Nanobody design against a Pseudomonas DUF3077 domain-containing protein

Target sequence: MTDIAFLPEEAKQRWRDLTHAMAIMGLGHLARLYGQLEGYIMALLDFGRVTAPQGKQLLKAAADLFAQCRSEYLKHKQKPRRHIAGAVGERIEQSQRRSQRVC

Starting nanobody, numbered sequentially along the chain: QVQLVETGGGLVQAGGSLRLSCAASGSTLSTYWVGWFRQAPGKEREFVATILSSQVTTYYADSVKGRFTISRDNGKNMVYLQMHSLKPEDTAIYYCAAWDKSKFVLIFSLQYWGQGTQVTVSS

In silico complex, binder last:
């Protein structure tokens, strides 16, 4: 987990929103979301809201996250038979109470 | 832990509208992110919409942007998906899912899913 405690509260919220969106929206949206995050970090640098070392750390963390998300999305694309259908099955196998049973 | 139940699916003609509801029980949604996903026959489950830090912080799949609106009613512990200008390509089982705000999770590790509600859009 990247340390973002030094960011203003609005910037923390933006970081959380964009990083979570990168992780859930799928491969087709990933590059655009990463570009939004990168642009936001550059704005923080341009307006002096973070130091140069802090900005470098954020840019590296964003790039690392992009690579991680891309790798995971591509891995699941390469396993279409069981694991495409298994996203629900993995949740079921975790034995968590499914709302299907609530109905 | 939270349980989710989707309602509001059905058969509708192309160009029509539906509103899906996701009711949460067992816990409040205030500590969870919530999103809508869908799966058409023979296809991967795909992201549709999510509402994150506030109702103005919404994200949509490109295929539904401008036609679908996600919203949340914290008082009723409900999340909604208002769908307009429906197309046959929107035919799918629609699922809501929730994940803990305090955790970073990939879509493949989402824990709490509803049973799904069928949306069928005829020509």
């Amino acid at each position: 987990m990247t340390d973002i405690a030094f960011l203003p509260e609005e910037a923390k919220q933006r970081w959380r929103d964009l990083t979570h969106a990168m992780a859930i929206m799928g491969l087709g949206h990933l590059a655009r979301l990463y570009g939004q995050l990168e642009g936001y970090i550059m704005a923080l640098l341009d307006f002096g809201r973070v130091t140069a070392p802090q900005g470098k750390q954020l840019l590296k963390a964003a790039a690392d996250l992009f690579a991680q998300c891309r790798s995971e999305y591509l891995k699941h694309k390469q396993k279409p038979r069981r694991h495409i259908a298994g996203a629900v099955g993995e949740r079921i196998e975790q034995s968590q109470r499914r709302s299907q049973r609530v109905c | 832990q939270v349980q989710l139940v989707e309602t509001g699916g059905g058969l509708v003609q192309a160009g029509g509208s539906l509103r899906l509801s996701c009711a949460a029980s067992g816990s409040t949604l205030s500590t969870y992110w919530v999103g809508w996903f869908r799966q058409a026959p023979g296809k991967e489950r795909e992201f549709v919409a999510t509402i994150l830090s506030s109702q103005v912080t919404t994200y949509y799949a490109d295929s539904v942007k401008g036609r679908f609106t996600i919203s949340r009613d914290n008082g009723k512990n409900m999340v909604y998906l208002q769908m307009h200008s429906l197309k046959p390509e929107d035919t799918a089982i629609y699922y809501c899912a929730a994940w803990d705000k305090s955790k970073f999770v990939l879509i493949f590790s989402l824990q709490y899913w509803g049973q799904g509600t069928q949306v069928t859009v005829s020509s």

All structures and binding changes here came from computational prediction, not lab measurement.

In round 1, Y59F+F108D in the binder was predicted to weaken binding greatly. Y59 in CDR2 had rested against target L18, A21, M25 and L33, and F108 in CDR3 against target E72, Y73 and H76. The variant could not be placed reliably. An aspartate near E72 was a plausible liability, but neither substitution was tested alone.

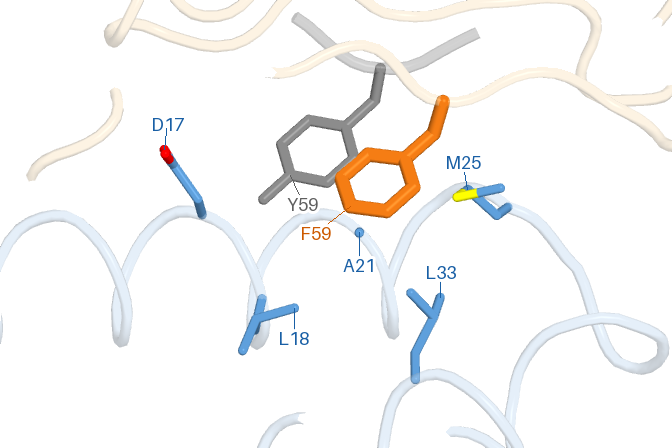
Y59F near target L18, A21, M25 and L33, with the old side chain gray, the new one orange and target residues blue. Dashes in these pictures mark polar contacts in a single prediction; the discussion ignores those that don't recur across predictions.

In round 2, L52Y in CDR2 left the nanobody a much weaker predicted binder. Tyrosine touched target D17 as leucine had, but the binder shifted, losing the hydrogen bond from W33 to target H20 and the packing of Y59 on target L18 and I107 on target I24. Accommodating the bulky, hydroxyl-tipped ring may have disturbed the fit.

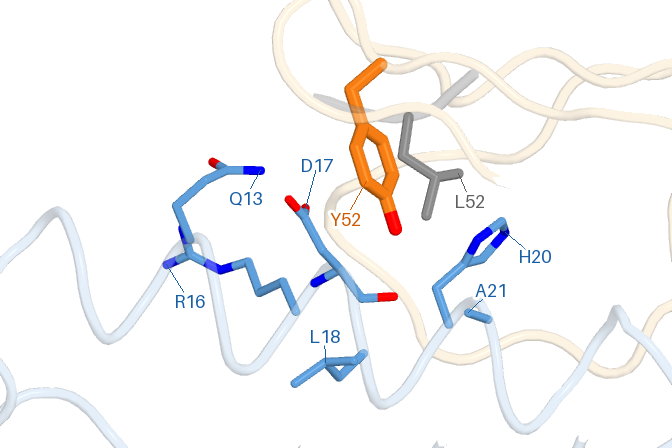
L52Y near target D17, H20 and A21.

In round 3, the computed binding call for Y59N+K101H was a large loss. N59 kept none of tyrosine's hydrophobic contacts, and H101 in CDR3 lost lysine's faint touch on target H20. Losing the ring was the likelier cause, though the pair was not separated.

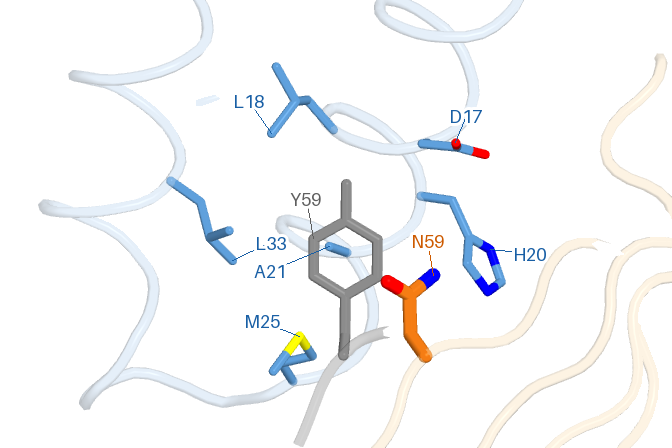
Y59N near target L18, A21, M25 and L33.

In round 4, Y59R, placed in the current lead, appeared unfavorable to predicted binding. Arginine still reached target M25 and L33 but gave up L18 and A21, and brought its positive charge near target R14. Poorer coverage of the hydrophobic patch and repulsion could both have contributed.

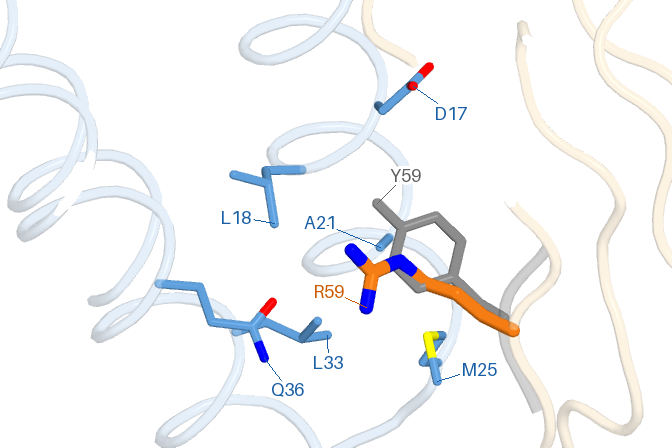
Y59R near target L18, A21, M25 and L33.

In round 5, L52N+Y59V+W99Q was predicted to weaken binding sharply. It shrank side chains that had met target D17, the patch around M25 and, for W99 in CDR3, target I24. No dependable complex emerged, so blame could not be divided.

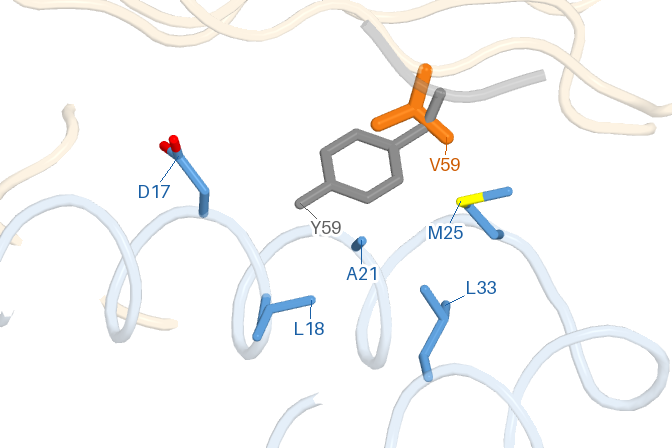
Y59V near target L18, A21, M25 and L33.

In round 6, T57Y+L106E made for a far weaker binder in the model. T57 in CDR2 had lain against target D17, and L106 in CDR3 against target A23 and E72. The variant's placement was uncertain; glutamate facing E72 or crowding by tyrosine were possible causes.

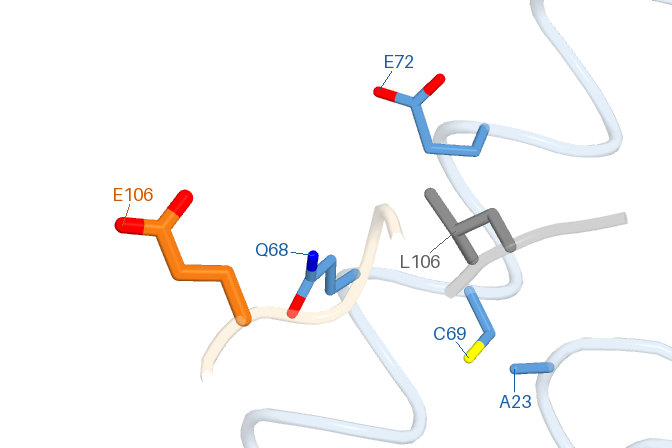
L106E overlaid on the earlier design's pose, near target A23 and E72.

In round 7, the prediction for F104I in CDR3 was a gain in binding. Phenylalanine had contacted target T19, H20, A23 and L65, whereas isoleucine kept just T19 and L65 as the binder moved. The contacts did not explain the gain, though a compact hydrophobic side chain may have seated better. This variant became the current lead.

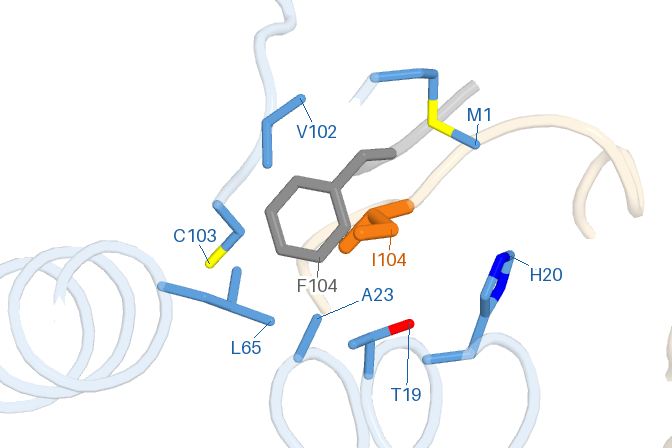
F104I near target T19, H20, A23 and L65.

In round 8, F108G looked strongly unfavorable to modelled binding. The ring had covered target Y73 and H76, while glycine merely grazed target R101. The binder shifted, and framework D62 lost its hydrogen bond to target H29 and salt bridge to target R32. The ring probably helped hold the whole interface in position.

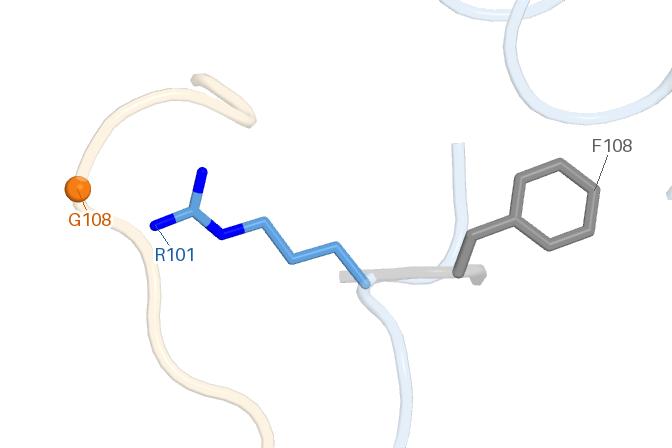
F108G near target R101, with the old binder overlaid on the new pose.

In round 9, Q111P in CDR3 was predicted to weaken binding severely. Glutamine had only brushed target R97, yet the variant found no reliable binding position. So slight a contact could not account for this; an effect on the loop's shape was possible.

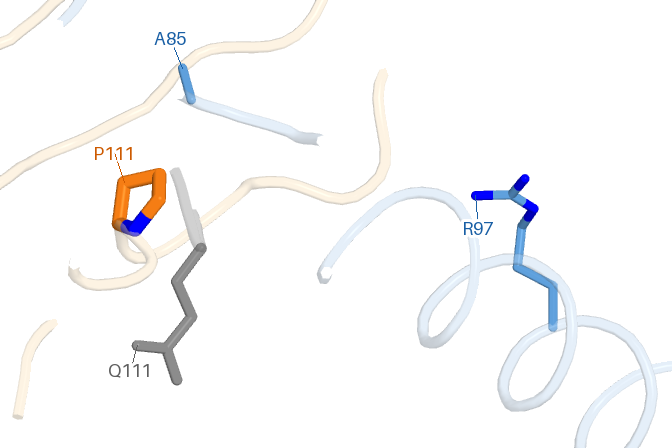
Q111P near target A85 and R97.

In round 10, L52N left the nanobody a weaker predicted binder. Asparagine replaced leucine's packing on target D17 with a hydrogen bond, but neighboring binder residue S53 lost its own bond to D17. The trade apparently gave up nonpolar contact for little return.

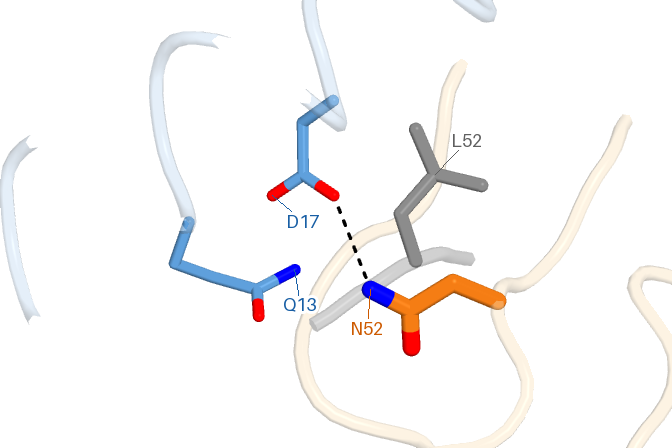
L52N near target Q13 and D17.

In round 11, the computed call for I104T+Q111F was a large loss of binding. Threonine put a hydroxyl where isoleucine had met target T19 and L65, and phenylalanine replaced the glutamine near target R97. No trustworthy complex was obtained, and either could have been responsible.

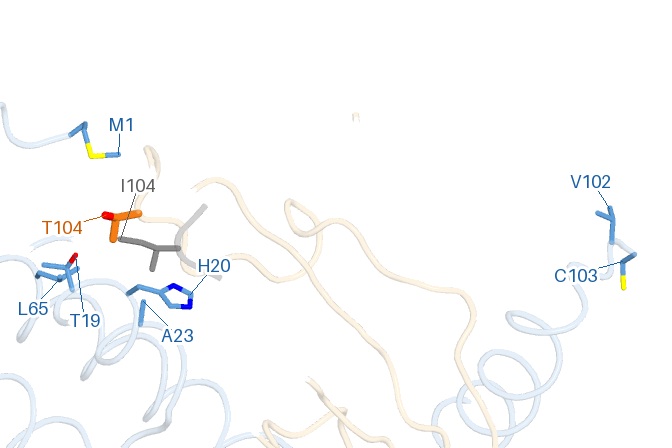
I104T near target T19 and L65.

In round 12, S53G+S109F+L110D appeared highly unfavorable to predicted binding. It removed the hydroxyl that bonded to target D17, enlarged a CDR3 serine with no consistent target contact, and put a charge where L110 had met hydrophobic target I24. The model could not settle on a placement, leaving their separate effects unknown.

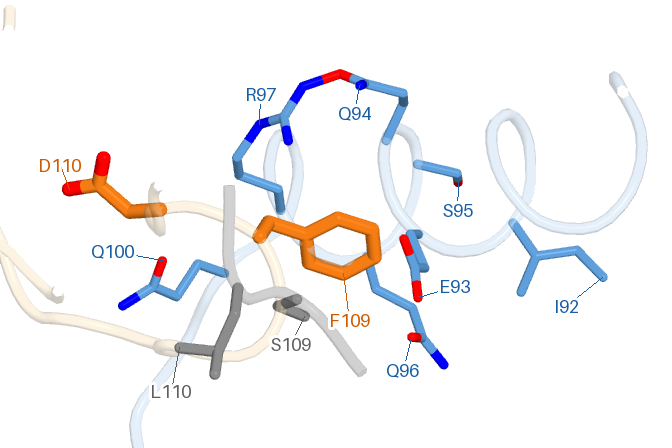
S109F+L110D overlaid on the earlier design's pose, near target Q94, S95 and R97.

In round 13, Q111T was predicted to weaken binding greatly. Again a marginal contact with target R97 gave way to an uncertain complex. That both threonine and proline fared poorly suggested glutamine supported CDR3's conformation, though the contacts offered no explanation.

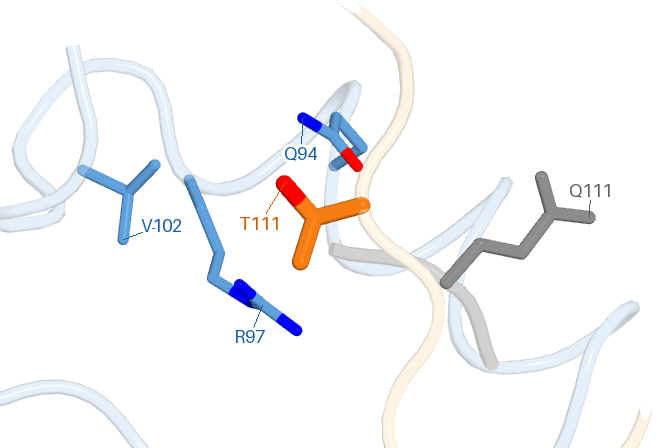
Q111T near target Q94, R97 and V102.

In round 14, L52F+Q55S+L106F gave a stronger predicted binder. F52 extended leucine's contact with target D17 to H20 and A21. F106 kept target A23 and E72, dropped C103 and added Q68 and C69. Position 55 in CDR2 made no lasting contact before or after. The broader aromatic packing plausibly helped, though no substitution was isolated. All three entered the current lead.

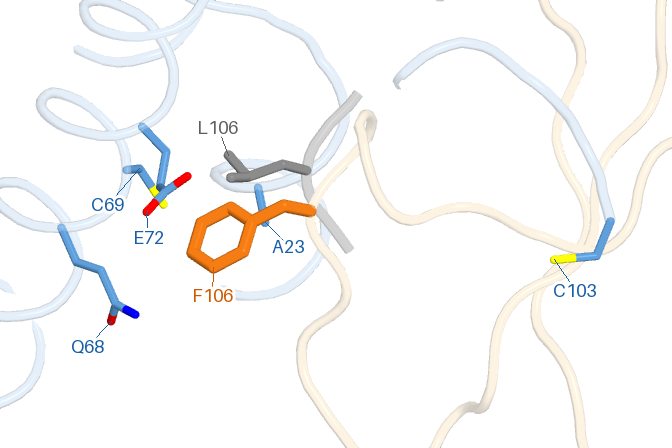
L106F near target A23, Q68, C69 and E72.

In round 15, the modelled binding call for F52K+W99Y+I104T was a large loss. Lysine replaced the ring lying on target D17, H20 and A21; tyrosine replaced a tryptophan that bonded to target H20 and touched I24; and threonine added polarity beside target L65. With no credible complex, the cause remained unassigned.

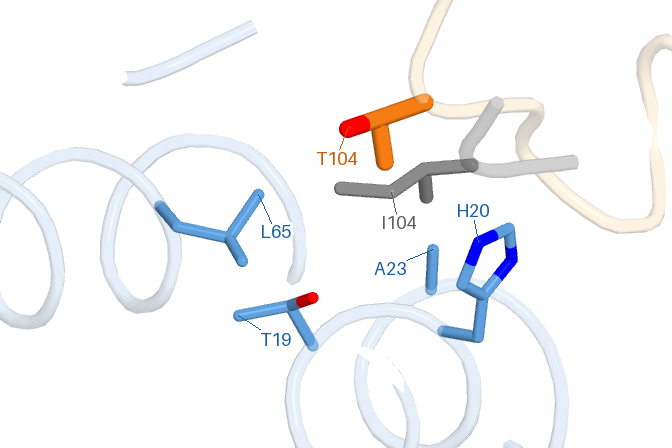
I104T near target T19, H20, A23 and L65.

In round 16, Y59E in the current lead seemed unfavorable to predicted binding. Glutamate formed a salt bridge with target R32, but binder D62 lost its own, and only target M25 remained of tyrosine's contacts. As either charge had fared worse here, the aromatic packing was probably what mattered.

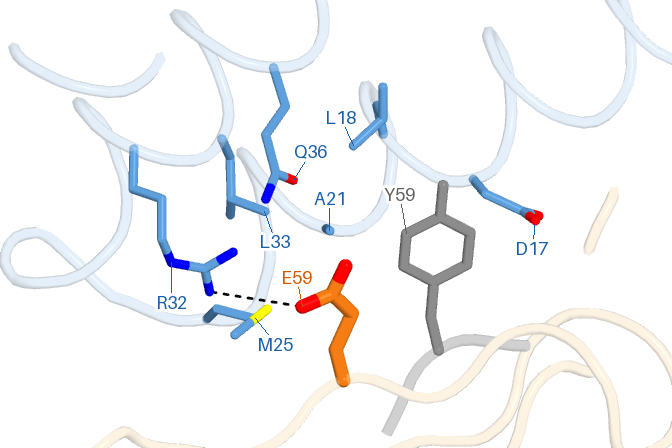
Y59E near target M25, R32 and L33.

In round 17, W99T+F106Y+F108T in CDR3 was predicted to weaken binding sharply. Y106 kept phenylalanine's contacts and added a hydrogen bond to target Q68. However, T99 no longer reached target H20 or I24, and T108 kept target H76 but lost Y73. Removing those rings likely outweighed the new bond.

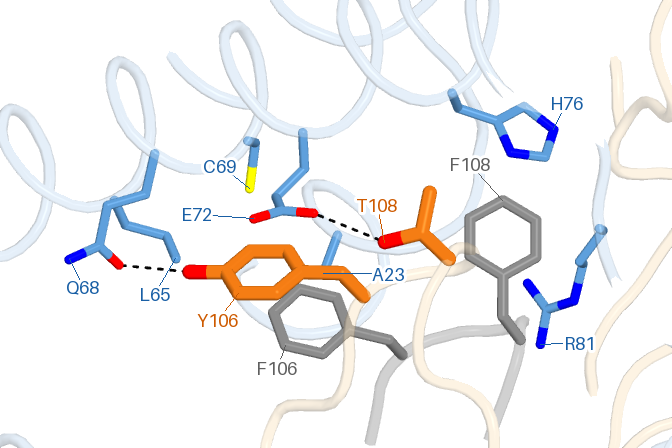
F106Y+F108T near target Q68, E72 and H76.

In round 18, W33N+Y112M left the nanobody a stronger predicted binder. W33 in CDR1 had packed against and hydrogen bonded to target H20, which asparagine scarcely reached. Position 112 in CDR3 had no persistent target contact either way. The binder shifted and I104 came against H20, but the contacts did not clearly explain the gain or apportion it. Both substitutions were kept.

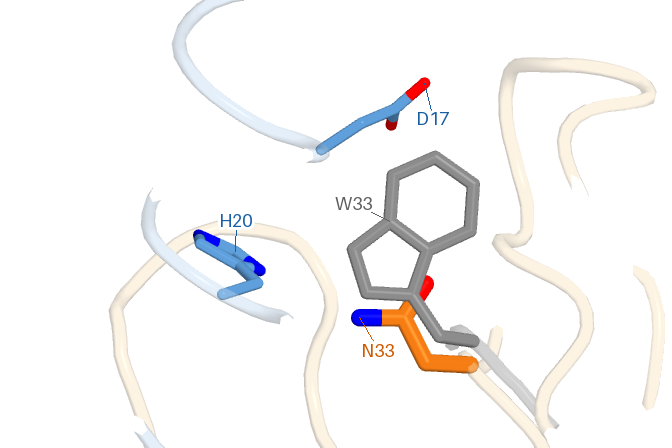
W33N near target D17 and H20.

That variant was the best overall, carrying W33N+L52F+Q55S+F104I+L106F+Y112M. It had a confidently modelled interface and was predicted to bind far better than the starting nanobody.

Final sequence: QVQLVETGGGLVQAGGSLRLSCAASGSTLSTYNVGWFRQAPGKEREFVATIFSSSVTTYYADSVKGRFTISRDNGKNMVYLQMHSLKPEDTAIYYCAAWDKSKIVFIFSLQMWGQGTQVTVSS

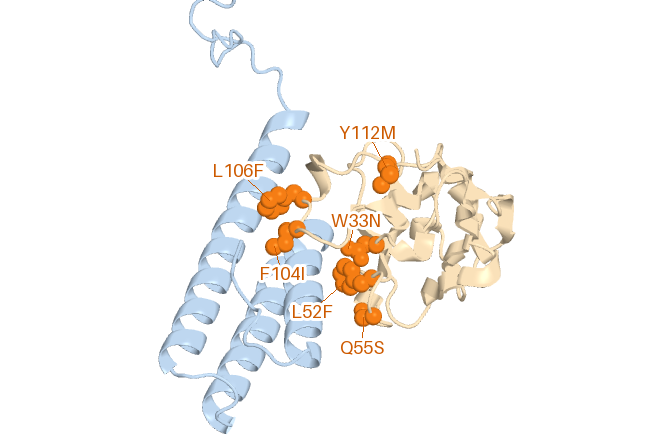
The final complex, with the target pale blue, the binder pale orange and side chains that differ from the start as orange spheres.

For this target, the predictions favored broad hydrophobic coverage of the helical surface from L18 to L33. Binder Y59 lay across target L18, A21, M25 and L33, and F52 over target D17, H20 and A21. Binder F37, F47, W99, I107 and L110 surrounded target I24, with the I107 backbone hydrogen bonded to target A23. In CDR3, the model preferred isoleucine to phenylalanine at 104, against target T19, H20 and L65, and the best design had rings at 106, on target A23 and E72, and at 108, on target Y73 and H76.

Polar contacts completed the final interface: binder S55 and T57 bonded to target D17, D62 engaged target H29 and R32, and E44 paired with target R81. Tryptophan at 33 was dispensable, at least alongside Y112M. The predictions argued against charge at 59, tyrosine or asparagine at 52, stripping the ring from 108, and replacing Q111 despite its minimal contact. Giving up hydrophobic packing for a new hydrogen bond or salt bridge was consistently disfavored.